The binder covered a strand near the N-terminus of its target, a bacterial protein annotated as a translation initiation inhibitor, together with the loops at either end of that strand, a further loop and one spot on a helix.

Target sequence: MGIPTFMMFDAAPDACAPYSHVVESDGWLWITGQMPNYPDDHAKPLPDGIEAQTRNVMHNLEIVLGELGIGFGNVVQTRAFLTEFKRDYESFNGVYKSYFEPGKLPARTCIGVTALALDALVEVDFVARRP

The design began as this 94-residue minibinder: DRVDSAPALLELAAERAPIFGVELDPARFELLADSADGNGRRARFYDARERIRVTVTARRTRFRGRPAYRVAIEIEHADGVRRLTILFVFIPAR

Computed backbone of the complex, before any changes:
């Protein structure tokens, strides 16, 4: 059985709650949910609207993937949480899918939730696999 | 400066370990390996009492448009649990 590694990266947004940025075991990588906040300024207000917020979330996830030495092509599962699901689902999908190669989309759960931290519209987490 | 010796690298590890709720006592660590080149330094340390291994790797890079060292601090505990943190130490302009 794999012995876990708990990881924290200064390049990604600071933890505002008790969690690790990544936990690795046996080449599997559980990557903490990212919000649309800014990695270099925690006080900066979130951008307006689902498209800009999704780009920020995916950028924060990209920072974490980069620290792991992998990319979006190594992601096997995503979970997406939207606070305005009916309004935002199609626009979220439009931005979200642009980060993955067609034909290699990860497995996904995408659901509506009551609220997210920072009054965010979206949060996304990943499970990835080292090659 | 902060990355140009094995003792300096161990001090960084001790300063950062608390983000995991871990305290490292630099005085307990034996130096196991220390290598340096024009791009940085890597040093490995062992605390025989707690059976903790620490590896610190500093490599030249750029971060947010400025020259820096990317410093990876790896802590392996007696039970095999590992912790990794990566921080950036800016290189002063001169």
């Amino acid at each position: 059985m794999g012995i876990p590694t708990f990881m924290m990266f200064d390049a990604a947004p600071d933890a505002c709650a008790p969690y690790s940025h990544v936990v690795e075991s046996d080449g599997w990588l559980w990557i903490t949910g990212q919000m649309p906040n800014y990695p270099d300024d925690h006080a900066k207000p979130l951008p307006d609207g689902i498209e800009a917020q999704t780009r920020n979330v995916m950028h924060n996830l990209e920072i974490v993937l980069g620290e792991l030495g992998i990319g979006f092509g190594n992601v096997v599962q995503t979970r997406a949480f939207l606070t305005e699901f009916k309004r935002d689902y199609e626009s979220f999908n439009g931005v979200y899918k642009s980060y993955f190669e067609p034909g290699k989309l990860p497995a996904r759960t995408c659901i509506g939730v009551t609220a997210l931290a920072l009054d965010a519209l979206v949060e996304v987490d990943f499970v990835a696999r080292r090659p | 400066d902060r990355v140009d010796s094995a003792p300096a690298l161990l001090e960084l590890a001790a300063e950062r370990a608390p983000i995991f709720g871990v305290e490292l006592d630099p005085a307990r660590f034996e130096l196991l390996a220390d290598s340096a080149d024009g791009n940085g330094r890597r040093a490995r340390f062992y605390d025989a009492r707690e059976r903790i291994r620490v590896t610190v790797t500093a490599r030249r890079t750029r971060f947010r448009g400025r020259p820096a060292y990317r410093v990876a601090i790896e802590i392996e505990h007696a039970d095999g649990v590992r912790r990794l943190t990566i921080l950036f130490v800016f290189i002063p302009a001169r």

In the starting model, the binder's fifth strand lay alongside the target's, with binder Arg82, Leu84 and Ile86 making backbone hydrogen bonds to target Pro4, Phe6, Met8 and Asp10. Ile19 and Phe20, on the binder's first helix, rested against target Met8, and other binder residues reached target Ala11, Pro39, Asp40 and Glu67.

All structures and outcomes here were computed, so they are predictions of binding and not measurements. Each variant was made from the best design so far, the incumbent, and compared with it.

## Variant 1: L87H

Binder Leu87, on the fifth strand, lay against target Asp10 and was changed to histidine. The variant ranked far lower, and the starting design remained the incumbent. The binder could not be placed with confidence, so there were no new contacts to read. A rigid, polar ring may have fitted poorly so close to the paired strands.

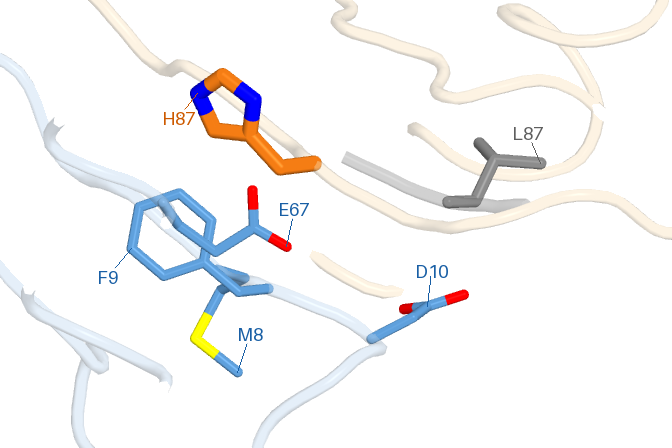
L87H laid onto the earlier design's pose near target Met8, Phe9, Asp10 and Glu67, with the old side chain in gray, the new one in orange and target residues in blue. These views use one predicted model apiece and draw its polar contacts as dashes; the description keeps to bonds found in a majority of the models.

## Variant 2: R83F

Arg83, on the same binder strand, only grazed target Phe6. With phenylalanine in its place, the design was predicted to bind more tightly and became the incumbent. The new ring packed against target Phe6. An aromatic side chain offers a broad nonpolar face, which probably suited this neighbor better than a flexible, charged one.

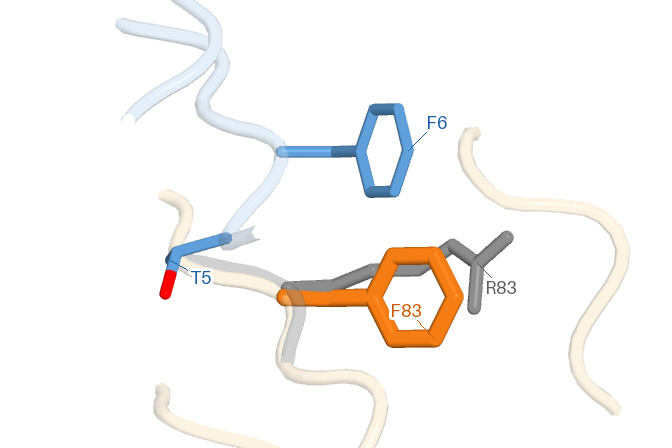
R83F beside target Thr5 and Phe6.

## Variant 3: R16Y, F83V and L84I

Arg16, on the binder's first helix, formed a salt bridge with target Asp10. Binder Phe83 sat against target Phe6, while binder Leu84 packed on target Met7 and bonded through its backbone to target Phe6 and Met8. With all three replaced, the modelled interaction got much weaker, and the changes were dropped.

Binder Tyr16 had no lasting contact with the target, and Val83 hardly reached target Phe6. Ile84 kept the backbone bonds but leaned on target Thr5 instead of Met7, and binder Thr85 lost its hold on target Met8. Charge pairing and nonpolar packing went together, so no single change could be blamed.

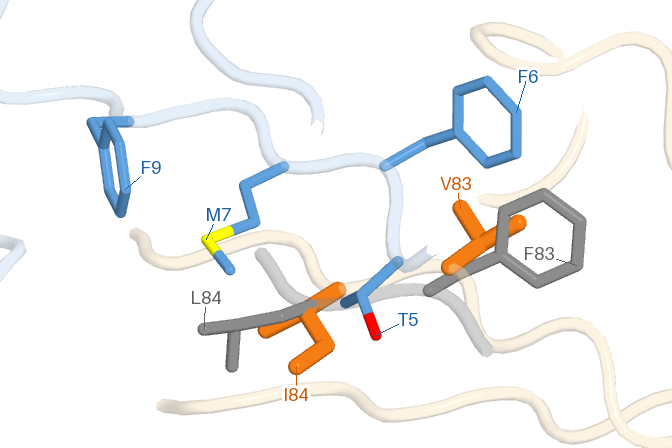
L84I and F83V with target Thr5, Phe6, Met7 and Phe9.

## Variant 4: T85R

Thr85, midway along the binder's pairing strand, touched target Met8 and hydrogen-bonded to its backbone. The arginine variant ranked higher and took over as incumbent. Arg85 gave up those contacts for a salt bridge with target Asp10, while binder Arg16 lost its own bridge to that residue. The aspartate had in effect switched partners, which suggests that a positive charge served better on the paired strand than on the helix.

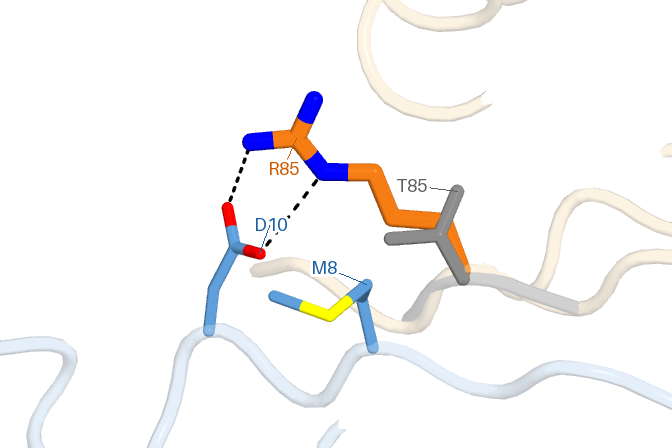
T85R with target Met8 and Asp10.

## Variant 5: A33S

Ala33, on the binder's first strand, had no regular contact with the target. Changing it to serine left predicted binding about the same, and the incumbent stayed. Ser33 did not engage the target either, as might be expected of a small change away from the interface.

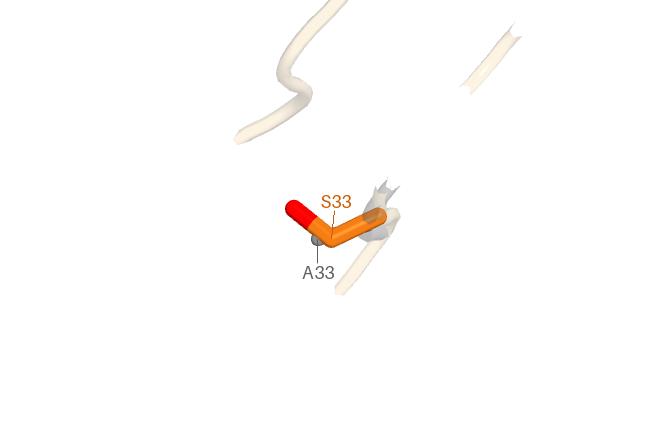
A33S, with no target residue close enough to be drawn.

## Variant 6: R82F

Binder Arg82 made backbone hydrogen bonds with target Pro4 and Phe6 and lay against target Thr5. Phenylalanine here was predicted to bind worse and was not kept. It preserved those contacts and added packing on target Ile3, but farther along the strand binder Ile86 lost a contact with target Glu67. The bulky ring may have shifted the strand enough to outweigh the local gain.

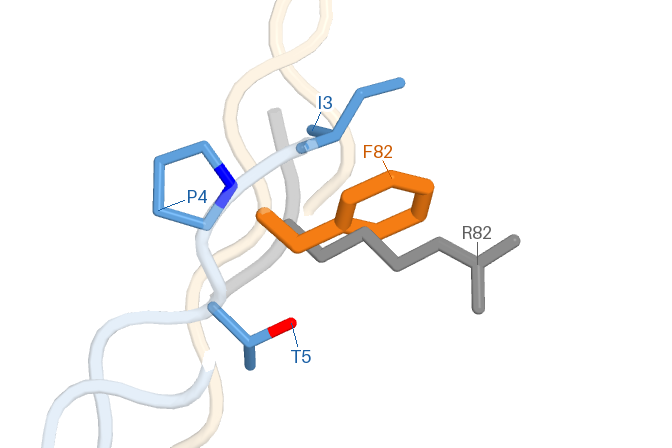
R82F near target Ile3, Pro4 and Thr5.

## Variant 7: L32V, H77L and L87A

Binder Leu32 and His77, on the first and fourth strands, made no consistent contact with the target, while binder Leu87 rested on target Asp10. The modelled interaction got stronger, and all three changes were carried forward.

Val32 and Leu77 also stayed clear of the target, and Ala87 only brushed target Asp10, so the contacts did not explain the gain. A smaller residue might have eased crowding around the aspartate, or the other changes might have suited the binder's own fold, since valine favors strands. None was tested alone.

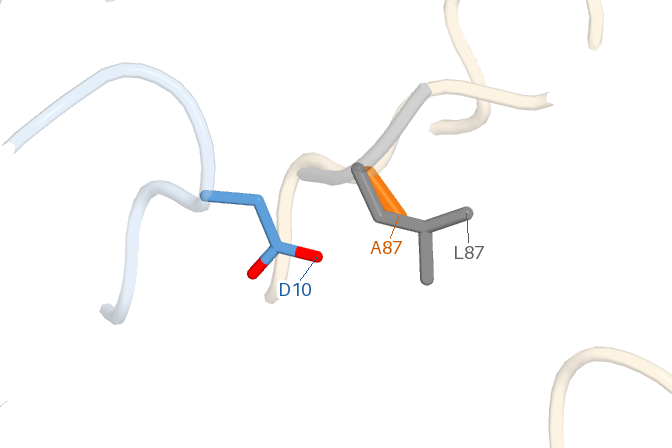
L87A beside target Asp10.

## Variant 8: R82K, F83L and R85Y

On the binder's pairing strand, Arg82 touched target Thr5 and made backbone bonds to target Pro4 and Phe6, Phe83 packed on target Phe6, and Arg85 formed the salt bridge with target Asp10. The triple variant ranked below the incumbent and was set aside.

Binder Lys82 lost the bond to target Pro4, Leu83 still met target Phe6, and Tyr85 lay against target Met8 and Asp10, hydrogen-bonding to the latter. Elsewhere, binder Phe20 reached target Phe6 and binder Phe88 gained a backbone bond to target Asp10, but binder Ile86 left target Glu67. Trading a salt bridge for a neutral hydrogen bond was one plausible cost, though the changes could not be separated.

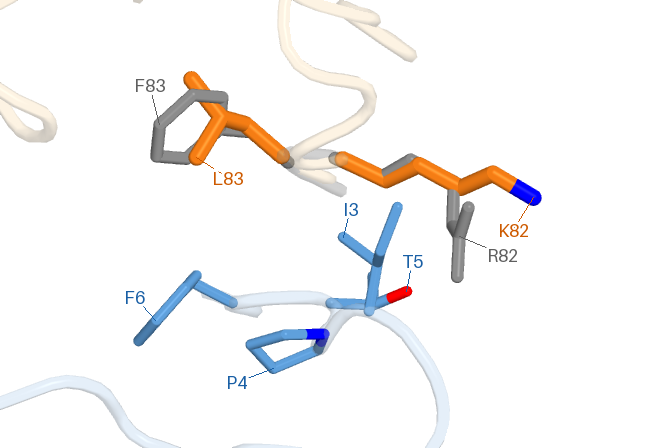
R82K and F83L with target Ile3, Pro4, Thr5 and Phe6.

## Variant 9: R85M

Binder Arg85, the partner of target Asp10, was changed on its own to methionine, which is long but uncharged. The design was predicted to bind more weakly, so arginine stayed. Met85 packed on target Met8, and target Asp10 regained its salt bridge with binder Arg16 and picked up a backbone bond from binder Phe88. Binder Ile86 again lost target Glu67. As in variant 4, the bridge from the helix seemed a poorer substitute for one from the strand.

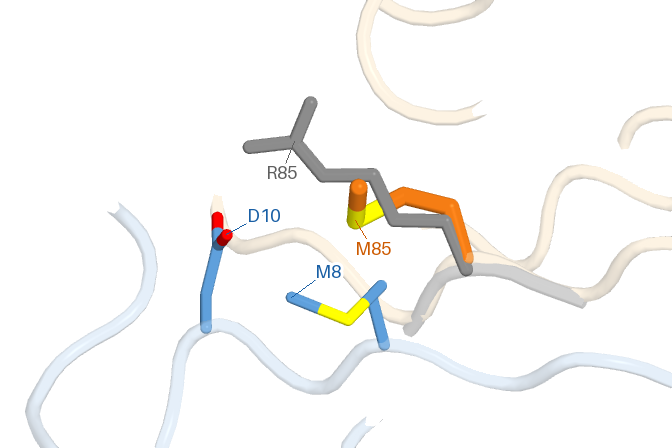
R85M with target Met8 and Asp10.

## Variant 10: R70E, R82W and F83M

Arg70, on the binder's fourth strand, formed a salt bridge with target Glu67. Binder Arg82 lay along target Pro4, Thr5 and Phe6, and binder Phe83 packed on target Phe6. This combination ranked far lower and was discarded.

No reliable pose emerged. Glutamate at binder position 70 would have faced a like charge, tryptophan added bulk at 82, and methionine removed the ring at 83. Any of these could have contributed.

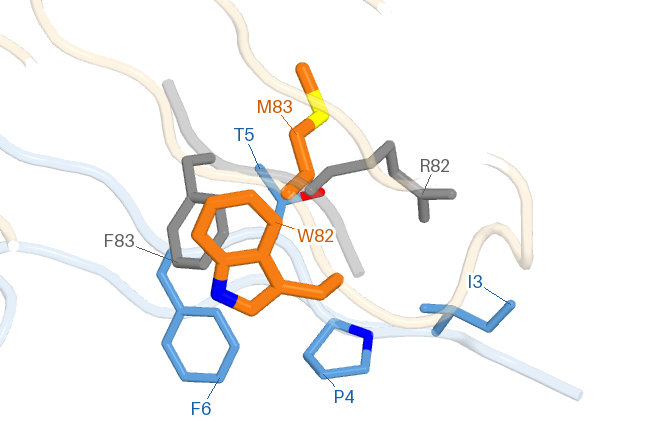
R82W and F83M laid onto the earlier design's pose, near target Ile3, Pro4, Thr5 and Phe6.

## Variant 11: R70K

Binder Arg70, paired with target Glu67, was changed to lysine. The ranking hardly moved, and the incumbent kept its arginine. Lys70 maintained the salt bridge, and binder Phe88 settled against target Ala11. Either positive side chain appeared able to serve this glutamate.

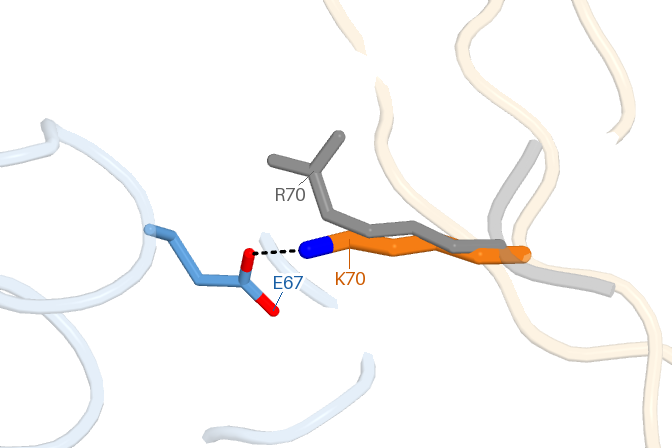
R70K beside target Glu67.

## Variant 12: F88Y

Phe88, on the binder's fifth strand, made only glancing contact with target Ala11 and Glu67. Tyrosine was predicted to bind better, making this variant the incumbent. Tyr88 both packed against target Glu67 and hydrogen-bonded to it, and binder Arg70 added a bond to that residue's backbone. The added hydroxyl probably gave the ring a polar anchor on the glutamate, which phenylalanine could not provide.

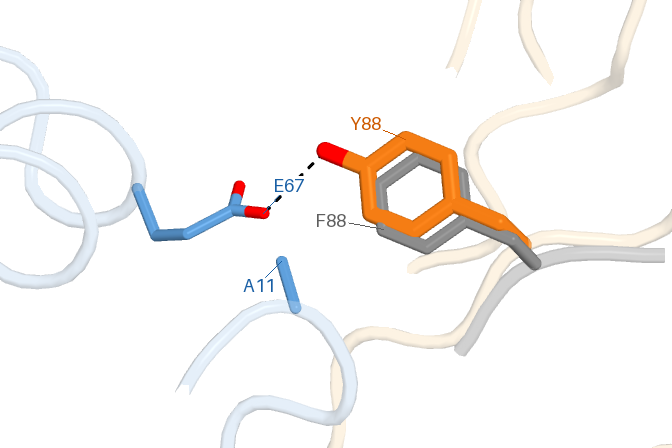
F88Y with target Ala11 and Glu67.

## Variant 13: F83R

Binder Phe83, which packed on target Phe6, was returned to the starting arginine. The modelled interaction became far weaker, and phenylalanine was retained. The binder took a different pose, in which Arg83 had no stable contact with the target. This supported the reading of variant 2 and suggested that the ring helped hold the binder in position, even with the later changes present.

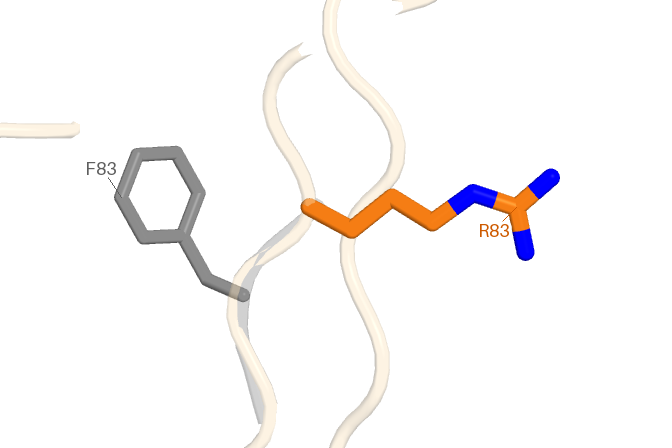
F83R with the old binder laid onto the new pose, and no target residue close enough to be drawn.

## Variant 14: R82A

In the incumbent, binder Arg82 hydrogen-bonded to target Thr5 and to the backbones of target Ile3 and Phe6, and it also packed on Thr5. Cutting it back to alanine made no real difference to predicted binding, and the change was not adopted. Ala82 still touched target Thr5 and made backbone bonds with target Pro4 and Phe6. The position seemed to contribute mainly through its backbone, with the long side chain dispensable.

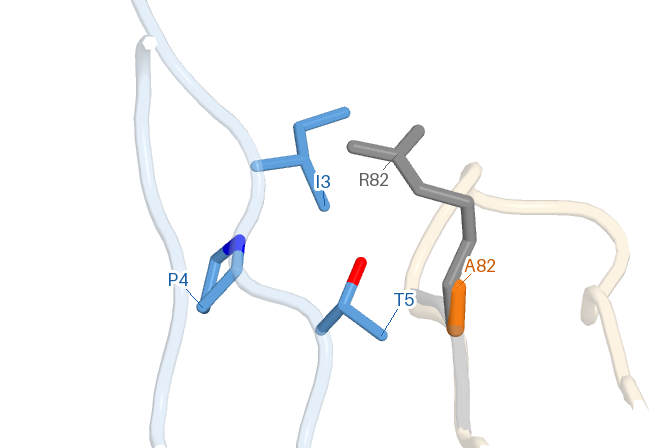
R82A near target Ile3, Pro4 and Thr5.

## Variant 15: R85W

Binder Arg85, still bridged to target Asp10, was changed to tryptophan. The variant was predicted to bind less tightly, and the incumbent stood. Trp85 packed on target Met8 and hydrogen-bonded to target Asp10, which also gained a backbone bond from binder Tyr88. However, binder Ile19 came off target Met8 and binder Ile86 off target Glu67. The large ring may have crowded its neighbors, and like the other neutral residues tried here it could not pair charges with the aspartate.

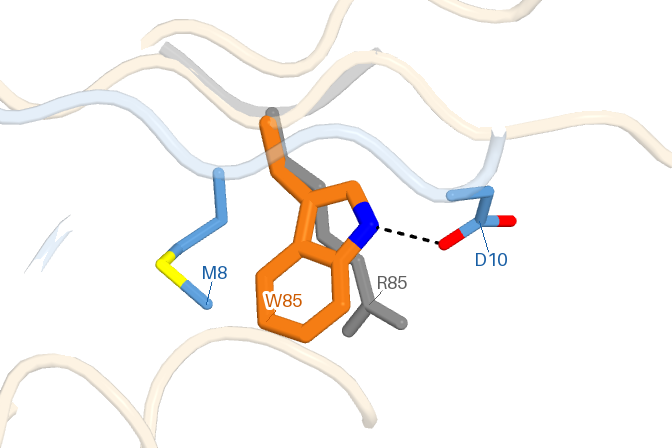
R85W with target Met8 and Asp10.

## Variant 16: F83Y

Binder Phe83, lying against target Phe6, was changed to tyrosine. The two designs ranked about level, so the incumbent was unchanged. Tyr83 packed on the same target residue. The ring appeared to be what counted, since the hydroxyl found no partner on the target here, unlike at binder position 88.

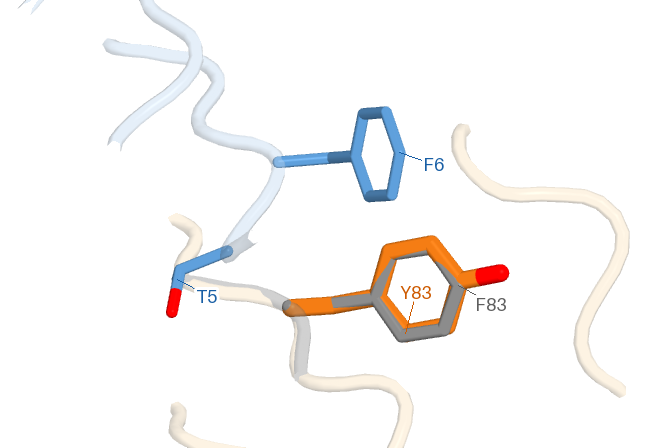
F83Y beside target Thr5 and Phe6.

## What the target favored

The best design overall was variant 12, which carried L32V, H77L, R83F, T85R, L87A and F88Y. It ranked far above the starting design, and its interface was predicted with confidence.

Final sequence: DRVDSAPALLELAAERAPIFGVELDPARFELVADSADGNGRRARFYDARERIRVTVTARRTRFRGRPAYRVAIEIELADGVRFLRIAYVFIPAR

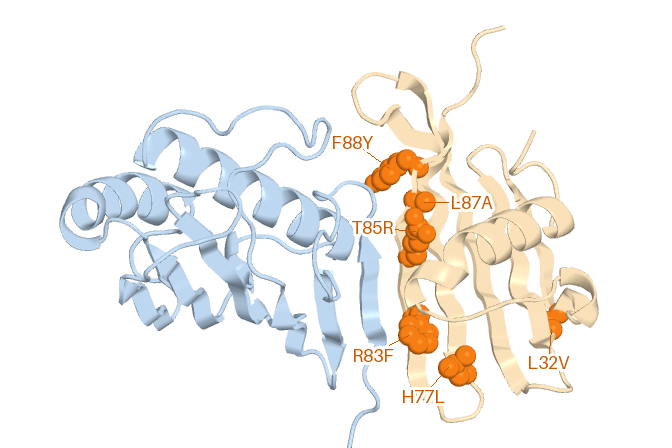
The whole final complex, with the target in pale blue, the binder in pale orange and the side chains that differ from the start as orange spheres.

The predictions favored a binder strand paired with the target's, with binder positions 82, 84 and 86 supplying backbone bonds to target Phe6, Met8 and Asp10. Around it, binder Ile19 and Phe20 covered target Met8, Val81 met target Phe6, Phe63 met target Ala11, and Arg64 reached target Pro39 and Asp40, though none of these was varied.

Three target side chains showed the clearest preferences. Phe6 favored an aromatic ring, phenylalanine or tyrosine, at binder position 83. Asp10 favored arginine at binder position 85. Glu67 favored tyrosine at binder position 88 and accepted either arginine or lysine at 70. Alanine sufficed at binder position 82 and was tolerated at 87, where it arrived alongside other changes.

The predictions argued against histidine at binder position 87, arginine at 83, phenylalanine at 82 and neutral replacements for Arg85. A negative charge facing target Glu67 was also suspect, though it was never tested alone. Finally, extra local contacts were no guarantee of better predicted binding: several variants gained them while binder Ile86 slipped off target Glu67, and each of those ranked lower.